The target was a signal-transducing histidine kinase.

Target sequence: MEDKYFYRKIIDEIPLPVYVFQDGDLMFFNQAFVEYSRYNRDELKGVNFLDLIHPAYRDTLVAQTRLALSGQHKNLPPEPEIQVLRKNGEARWVRISPRIIEYNGQPAVLGVVADVTEYKHS

Starting binder sequence: MSDAQEFRRQIMPLVVKEFTRQLRGKRRAFKAAEAAGSPEAEAKRRAWLGFKQYLRRKYPDTEFPALNEN

Here is the predicted structure of the unmutated complex.
């Protein structure tokens, strides 16, 4: 309980959206992620991670994740740019910086998100 | 090191990489505006240098590759 509080406090001061997903489940997200997504925390706990991804990019993300988890990184873009959906349906371009980590003793994807929408239209 | 501190240790290289990219992007935007004689050049310079100062203040013990680039 207290470790979970300190865990959140240390990571919630990072001003970029941070997430961990494992087997399609959103296992962790910081306050910047909550604010960026336009969902509240309770809504995010029930959301399938792929539902946050624009449908056109879901198959790409799944394929890239599968290759990364299998250790086949050499043909993957290191920081893919995809579209995501906020709660209000707004599509945004993001750059994700994924890394494979161990989370609860199993492989998981840690990522940091940057909005790059204005660079896609300028 | 606590589990939370270890998790932050794994996150921070990704944060450093992204903020380094943003810092370099602001520098490039300034240099391009300066070269073009744009009236926006001074505002872009302030945005770039202001972001440097922000990162130094927020992360005093973190090395960002681009902080000392001119």
């Amino acid at each position: 309980m207290e470790d979970k509080y300190f865990y959140r406090k240390i990571i919630d001061e990072i001003p970029l959206p941070v997430y961990v997903f494992q087997d399609g489940d959103l296992m962790f997200f910081n306050q910047a992620f909550v604010e960026y997504s336009r969902y509240n925390r309770d809504e995010l706990k029930g959301v399938n991670f792929l539902d946050l991804i624009h449908p056109a990019y879901r198959d790409t993300l799944v394929a890239q994740t599968r290759l990364a988890l299998s250790g086949q990184h050499k043909n993957l873009p290191p920081e893919p740019e995809i579209q995501v959906l906020r709660k209000n349906g707004e599509a945004r371009w993001v750059r994700i910086s994924p890394r494979i980590i161990e989370y609860n003793g199993q492989p998981a994807v840690l990522g940091v998100v940057a909005d790059v929408t204005e660079y896609k239209h300028s | 090191m606590s589990d939370a501190q270890e998790f932050r240790r794994q996150i921070m290289p990704l944060v450093v990489k992204e903020f380094t990219r943003q810092l370099r992007g602001k520098r490039r935007a300034f240099k391009a505006a300066e070269a073009a004689g744009s009236p926006e050049a001074e505002a872009k310079r302030r945005a770039w240098l202001g972001f440097k100062q922000y990162l130094r203040r927020k992360y005093p013990d973190t090395e960002f590759p681009a902080l000392n680039e001119n």

All structures and effects on binding described here were predicted by computation, and none was measured experimentally.

Round 1 changed binder isoleucine 11 to phenylalanine and glutamate 18 to proline, both in the first helix. Ile11 had packed against target Ile11, Ile14, Val18 and Leu110, while Glu18 had touched target Leu16 and Ala114 and formed a salt bridge with Arg95. The pair was predicted to destabilize the complex severely, and no reliable binding arrangement emerged. Proline may have disrupted the helix, or the ring may have crowded the hydrophobic patch.

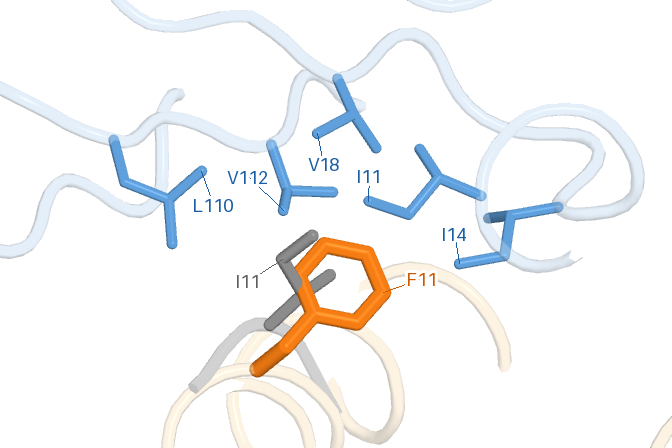
Binder isoleucine 11 to phenylalanine near target Ile11, Ile14, Val18 and Leu110, with the old side chain in gray, the new one in orange and target residues in blue. In every panel, a dashed line is a polar contact in that particular model; the description keeps to bonds found in a majority of the models.

Round 2 changed arginine 8 to glutamate and tyrosine 59 to aspartate. Arg8, in the first helix, had rested on target Ile10 and Ile11, and Tyr59, in a loop, had grazed target Ile14 and Pro15. Predicted affinity was much lower, and the binder could not be placed with confidence. Both changes brought negative charge near nonpolar surface, a plausible cause.

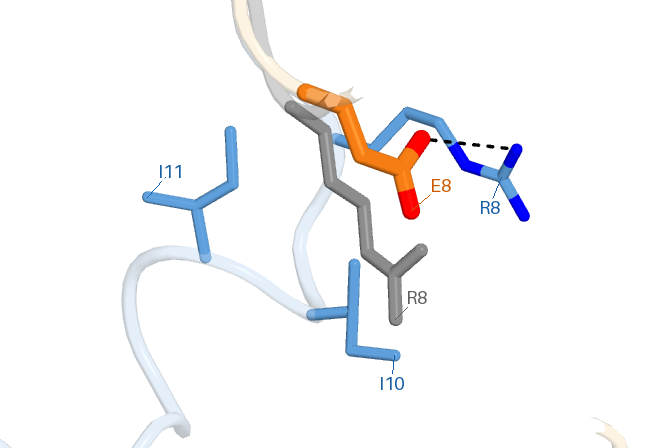
Binder arginine 8 to glutamate beside target Arg8, Ile10 and Ile11.

In round 3, leucine 14 to phenylalanine accompanied lysine 17 to arginine, both in the first helix. Leu14 had contacted target Arg99, Leu110 and Val112, and Lys17 had paired with target Glu79. The modelled interface deteriorated. Arg17 kept the salt bridge, but Phe14 lay toward target Leu16, Arg95 and Ala114, and binder Phe7 lost target Ile11, Val20 and Phe28. The larger side chains may have displaced the helix.

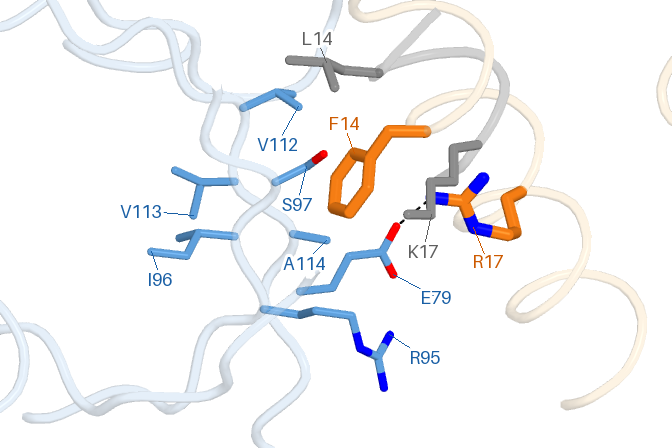
Binder leucine 14 to phenylalanine and lysine 17 to arginine near target Glu79, Arg95, Ser97 and Val112.

Round 4 changed leucine 14 to isoleucine at the same site against target Arg99, Leu110 and Val112. This was predicted to be neutral, and the starting design remained the current lead. Ile14 exchanged target Leu110 for Ser97, suggesting that either aliphatic shape could fill the space.

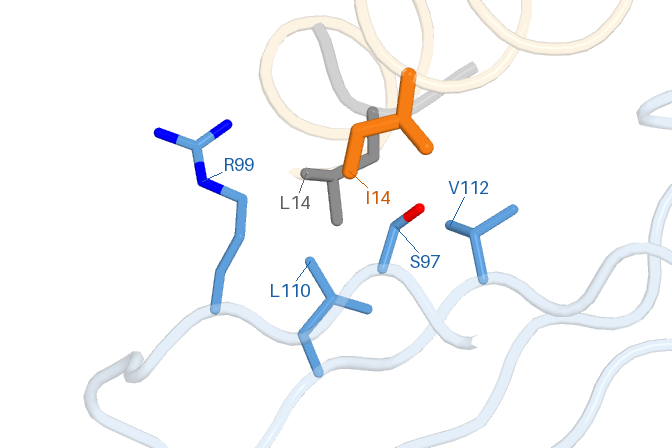
Binder leucine 14 to isoleucine among target Ser97, Arg99, Leu110 and Val112.

Round 5 changed glutamate 6 to phenylalanine, early in the first helix, where Glu6 had made no lasting contact with the target. The change was predicted to stabilize the complex greatly, and this design became the current lead. Phe6 took over target Val20, Phe28 and Leu110 from binder Phe7, which now reached target Ile10. Binder Asp3 gained contact with target Tyr7, and binder Arg8 hydrogen-bonded to the same tyrosine. The benefit probably came from having neighboring rings cover more hydrophobic surface than Phe7 could alone.

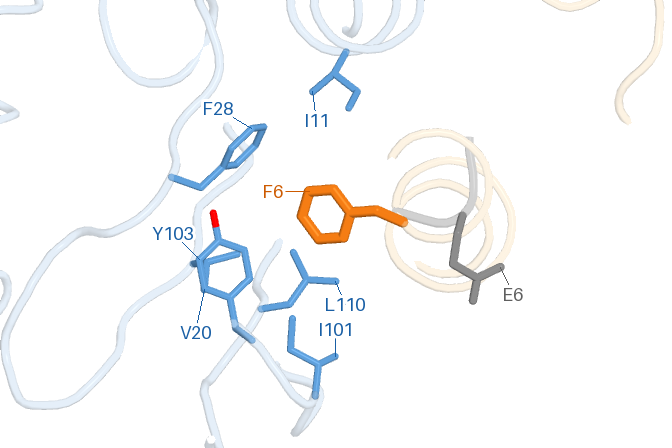
Binder glutamate 6 to phenylalanine near target Val20, Phe28 and Leu110.

Round 6 changed alanine 66 to glycine, at a loop position without steady target contact. Predicted affinity was essentially unchanged, and the current lead was retained. Gly66 also stayed clear of the target, and the loss of a contact between binder Tyr54 and target Pro15 appeared to matter little.

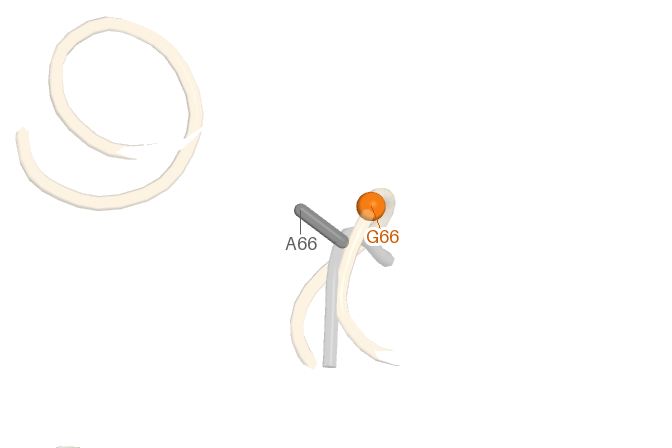
Binder alanine 66 to glycine, with no target residue near enough to draw.

Round 7 combined glutamine 10 to phenylalanine with asparagine 68 to lysine. Gln10, in the first helix, had hydrogen-bonded to target Arg99 and touched Ile101, whereas Asn68, in a loop, had no regular partner. The combination was predicted to be deleterious. Phe10 met target Ile101 and Leu110, and Lys68 remained free. The hydrogen bonds from binder positions 9 and 10 to target Arg99 disappeared, as did binder Ile11's contact with target Leu110, perhaps outweighing the ring's packing.

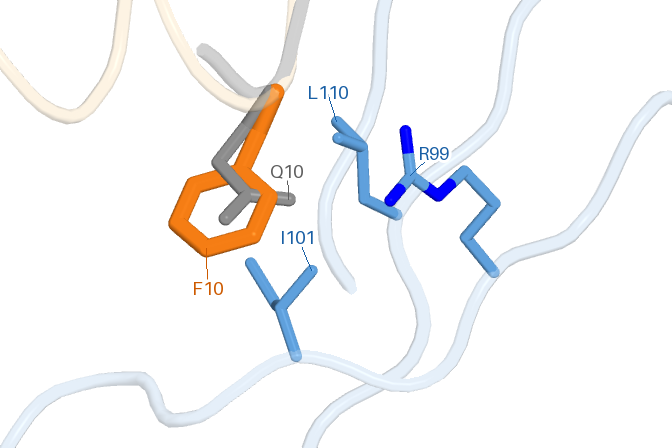
Binder glutamine 10 to phenylalanine beside target Arg99, Ile101 and Leu110.

Round 8 changed glutamate 18 to tryptophan and lysine 58 to arginine. Glu18 had paired with target Arg95, and Lys58, in the second helix, had hydrogen-bonded to the backbone of target Glu13. A large fall in affinity was predicted, with no dependable model of the complex. Replacing a charge partner with a bulky ring was a possible cause, although the two changes could not be separated.

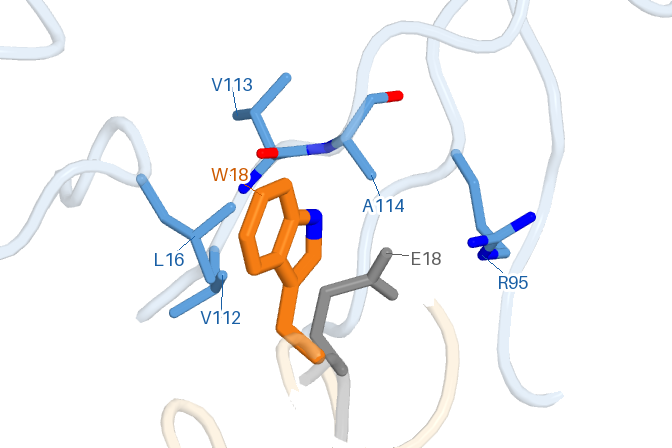
Binder glutamate 18 to tryptophan, overlaid on the earlier design's pose, near target Leu16, Arg95 and Ala114.

In round 9, the change was aspartate 3 to glutamate, near the start of the first helix, where Asp3 had leaned on target Tyr7. The modelled interface neither improved nor deteriorated appreciably, so the change was not kept. Glu3 retained that contact and reached target Lys4, probably too peripheral an addition to matter.

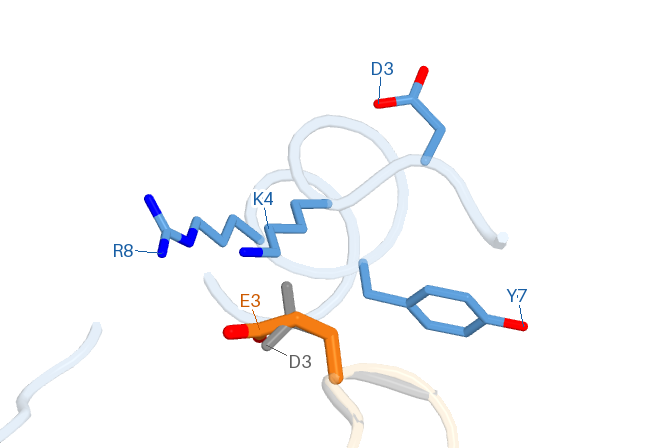
Binder aspartate 3 to glutamate near target Lys4 and Tyr7.

Round 10 changed aspartate 3 to asparagine and glutamate 18 to methionine, replacing the acids that had contacted target Tyr7 and Arg95, respectively. Together they were predicted to be strongly deleterious. Asn3 still touched the tyrosine, and Met18 spread across target Leu16, Arg95 to Ser97 and Val112 to Ala114. However, the salt bridge was gone, and binder Phe6 lost target Val20 and Leu110. Broader packing apparently could not make up for these losses.

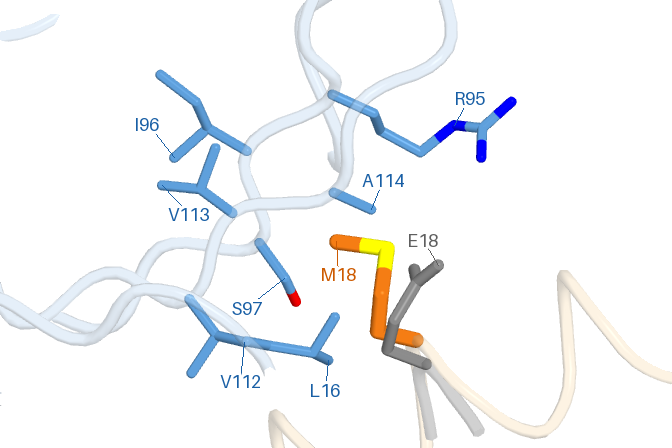
Binder glutamate 18 to methionine among target Leu16, Arg95, Ser97, Val112 and Ala114.

Round 11 paired phenylalanine 6 to glutamine with lysine 58 to phenylalanine. Phe6 had covered target Val20, Phe28 and Leu110, and Lys58 had bonded to the target Glu13 backbone. The modelled interface deteriorated sharply. Neither new residue held a target contact, and binder Phe7 returned to target Val20 and Phe28. This reversal of the round 5 arrangement probably contributed, as may the lost hydrogen bond at position 58.

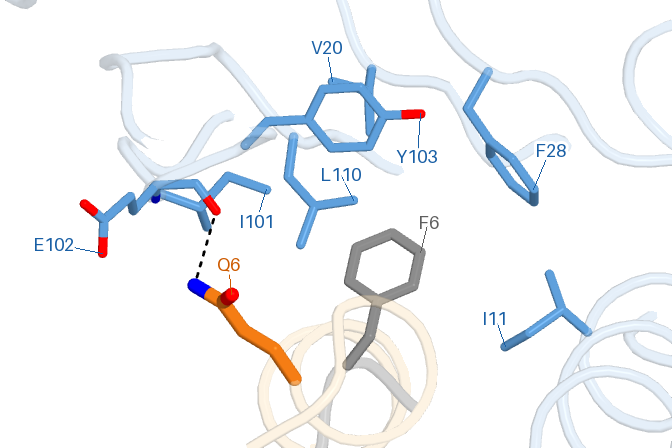
Binder phenylalanine 6 to glutamine near target Val20, Phe28 and Leu110.

Round 12 changed valine 15 to phenylalanine, at a first-helix position that had touched target Ile14. Predicted affinity dropped steeply. Phe15 still met only that residue, while binder Lys58 lost its bond to target Glu13 and binder Asp3 left target Tyr7. The ring may have been too large for the site, shifting the binder around it.

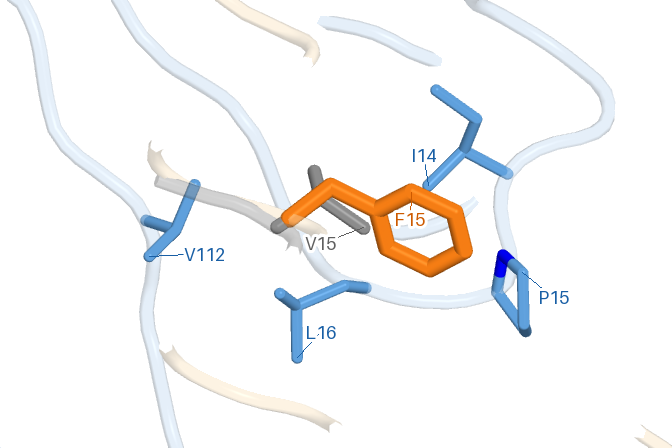
Binder valine 15 to phenylalanine beside target Ile14, Pro15, Leu16 and Val112.

Round 13 changed arginine 9 to glutamate and leucine 14 to phenylalanine. Arg9, in the first helix, had made a backbone hydrogen bond with target Arg99, and Leu14 had sat against target Leu110 and Val112. The changes were predicted to destabilize the complex considerably. Glu9 only brushed target Arg99, Phe14 contacted target Ser97, Arg99 and Val112, and binder Phe6 lost target Val20 and Leu110. As in round 3, a ring at position 14 coincided with disturbed packing farther along the helix, though it was never tested alone.

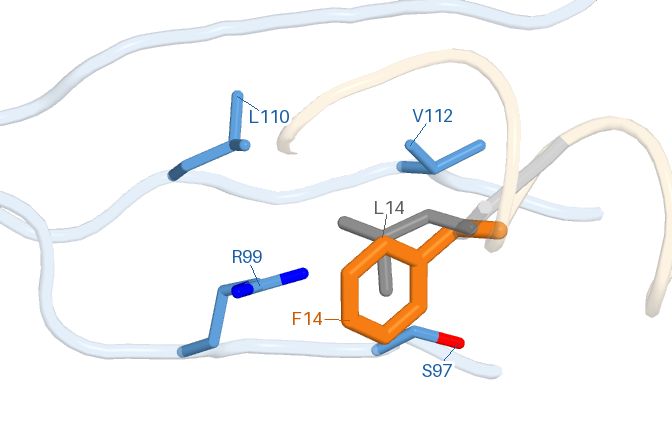
Binder leucine 14 to phenylalanine among target Ser97, Arg99, Leu110 and Val112.

Round 14 changed arginine 21 to tryptophan in the first helix. Arg21 had formed a salt bridge with target Glu79 while lying against the like-charged target Arg95. The effect was predicted to be neutral, leaving the current lead in place. Trp21 packed against Arg95, and relief of the repulsion may have balanced the lost bridge.

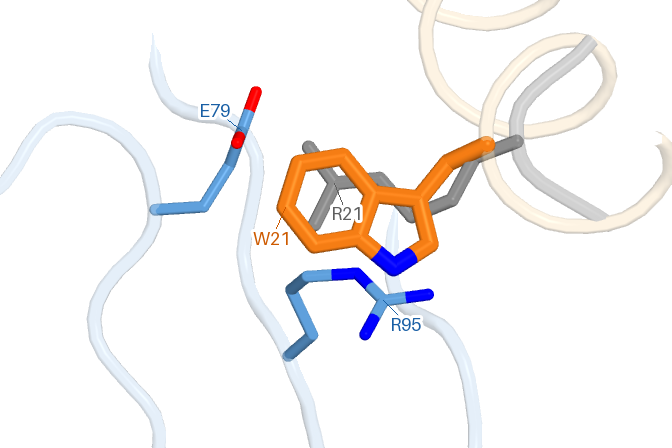
Binder arginine 21 to tryptophan next to target Glu79 and Arg95.

Round 15 made the change glutamine 10 to phenylalanine alone, replacing the amide that had bonded to target Arg99 and touched Ile101. Predicted affinity was lower. The ring again contacted target Ile101 and Leu110 without bonding to Arg99, and binder Lys58 lost its bond to target Glu13. This change could therefore account for round 7, and the site seemed better suited to a slimmer, polar residue.

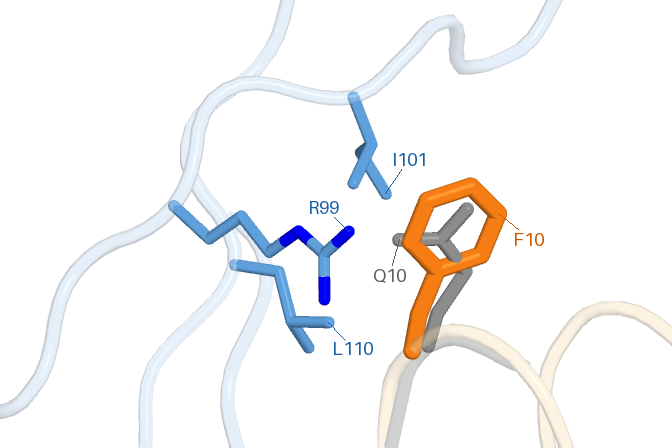
Binder glutamine 10 to phenylalanine near target Arg99, Ile101 and Leu110.

Round 16 changed lysine 17 to glutamate and glutamate 18 to histidine, at the positions that had formed salt bridges with target Glu79 and Arg95, respectively. The pair was predicted to be highly deleterious, and the binder's placement was uncertain. Charge complementarity was probably lost at both sites, with an acid now facing Glu79 and none opposite Arg95.

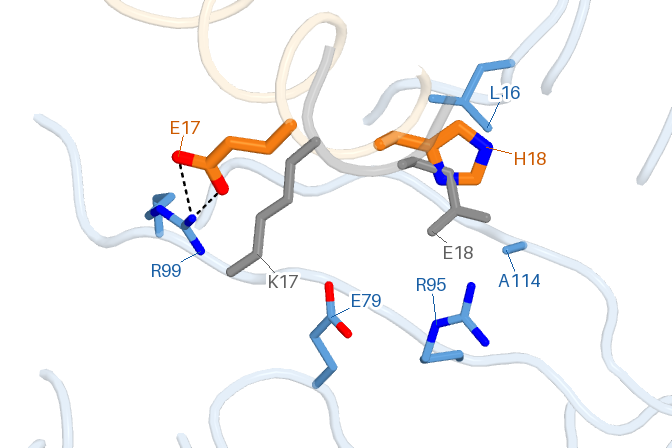
Binder lysine 17 to glutamate and glutamate 18 to histidine near target Leu16, Glu79 and Arg95.

In round 17, valine 15 to isoleucine altered the side chain resting on target Ile14. Predicted affinity stayed about the same, and the change was not carried forward. Ile15 additionally reached target Leu16 and Val112, suggesting room for a small aliphatic extension, though not for the ring of round 12.

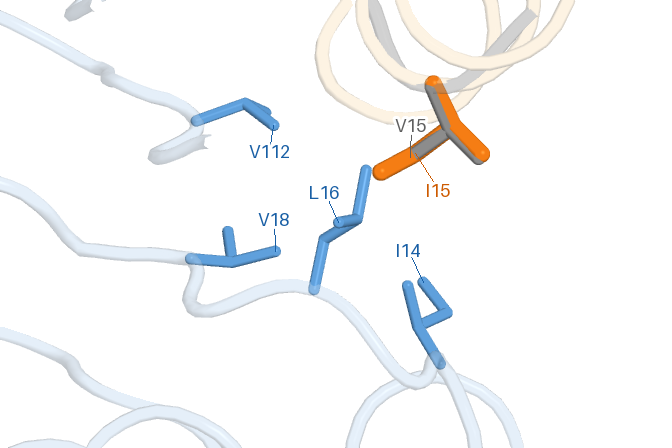
Binder valine 15 to isoleucine among target Ile14, Leu16, Val18 and Val112.

Round 18 changed glutamate 18 to aspartate, shortening the acid that had touched target Leu16 and Ala114 and paired with Arg95. The modelled interface deteriorated markedly. Asp18 kept only Leu16, and binder Lys58 traded its bond to the target Glu13 backbone for a salt bridge with that residue. Because the charge at position 18 was preserved, glutamate's reach appeared essential, consistent with the poor predictions for every other design altered there.

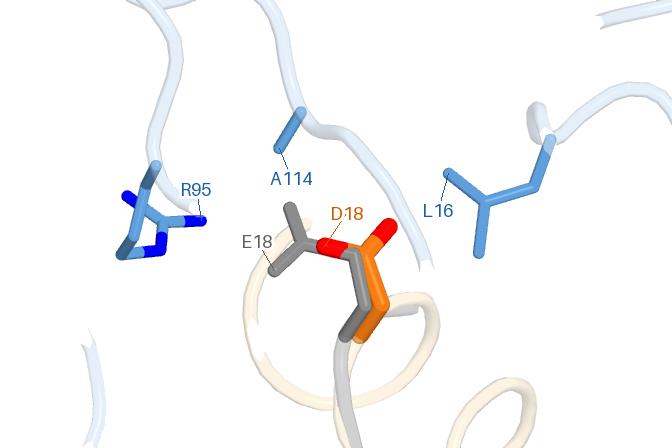
Binder glutamate 18 to aspartate near target Leu16, Arg95 and Ala114.

Round 19 changed alanine 4 to glutamine and phenylalanine 7 to tyrosine, both in the first helix. Ala4 had touched target Tyr7, and Phe7 had packed against target Tyr7, Ile10 and Ile11. The modelled interface improved, and this design became the current lead. Both new residues kept those contacts, and binder Tyr7 also reached target Ile14, although binder Asp3 left target Tyr7 and binder Arg9 lost its bond to target Arg99. Fuller coverage of the target's helix may explain the gain, but neither change was tested separately.

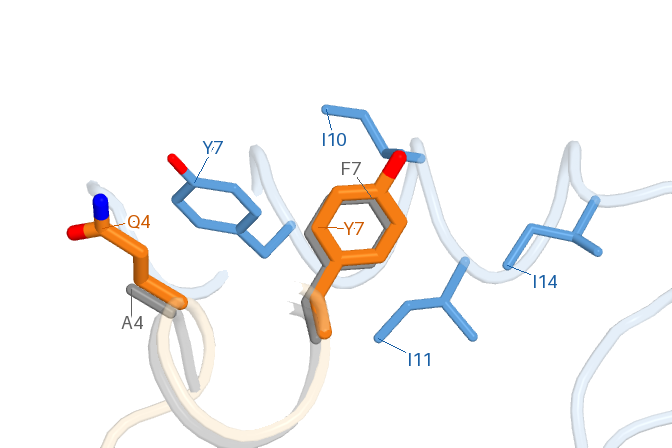
Binder alanine 4 to glutamine and phenylalanine 7 to tyrosine beside target Tyr7, Ile10, Ile11 and Ile14.

The round 19 design was the best overall, with a confidently modelled interface and much higher predicted affinity than the start. It carried glutamate 6 to phenylalanine, alanine 4 to glutamine and phenylalanine 7 to tyrosine.

Final binder sequence: MSDQQFYRRQIMPLVVKEFTRQLRGKRRAFKAAEAAGSPEAEAKRRAWLGFKQYLRRKYPDTEFPALNEN

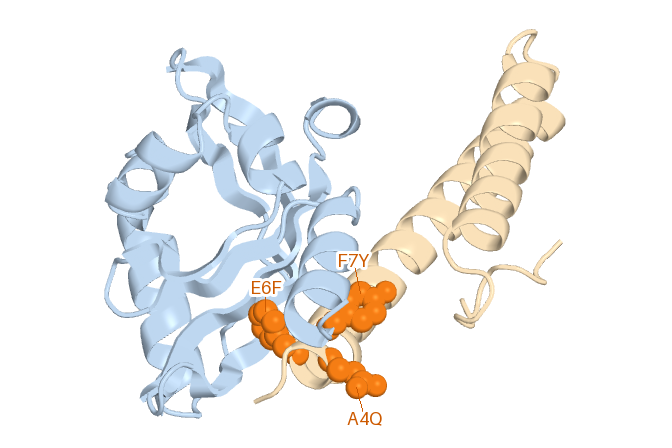
The final complex, with the target in pale blue, the binder in pale orange and side chains differing from the start as orange spheres.

The predictions favored a binder helix with an aromatic pair near its start: Phe6 on target Val20, Phe28 and Leu110, and a ring at position 7 along target Tyr7, Ile10 and Ile11. Aliphatic residues suited the middle, with binder Ile11 on target Val18 and Leu110, leucine or isoleucine at position 14 on target Val112, and valine or isoleucine at position 15 on target Ile14. Around this core, the favored design retained Gln10 beside target Arg99, Lys17 opposite target Glu79, Lys58 at the target Glu13 backbone and, most clearly, a full-length glutamate at position 18 to reach target Arg95. Binder positions 3, 21 and 66 tolerated the single changes tried. The predictions argued against phenylalanine at positions 10 and 15, and probably 14, against polar residues like those tried at position 6, and against shortening Glu18 or trading its charge for extra packing.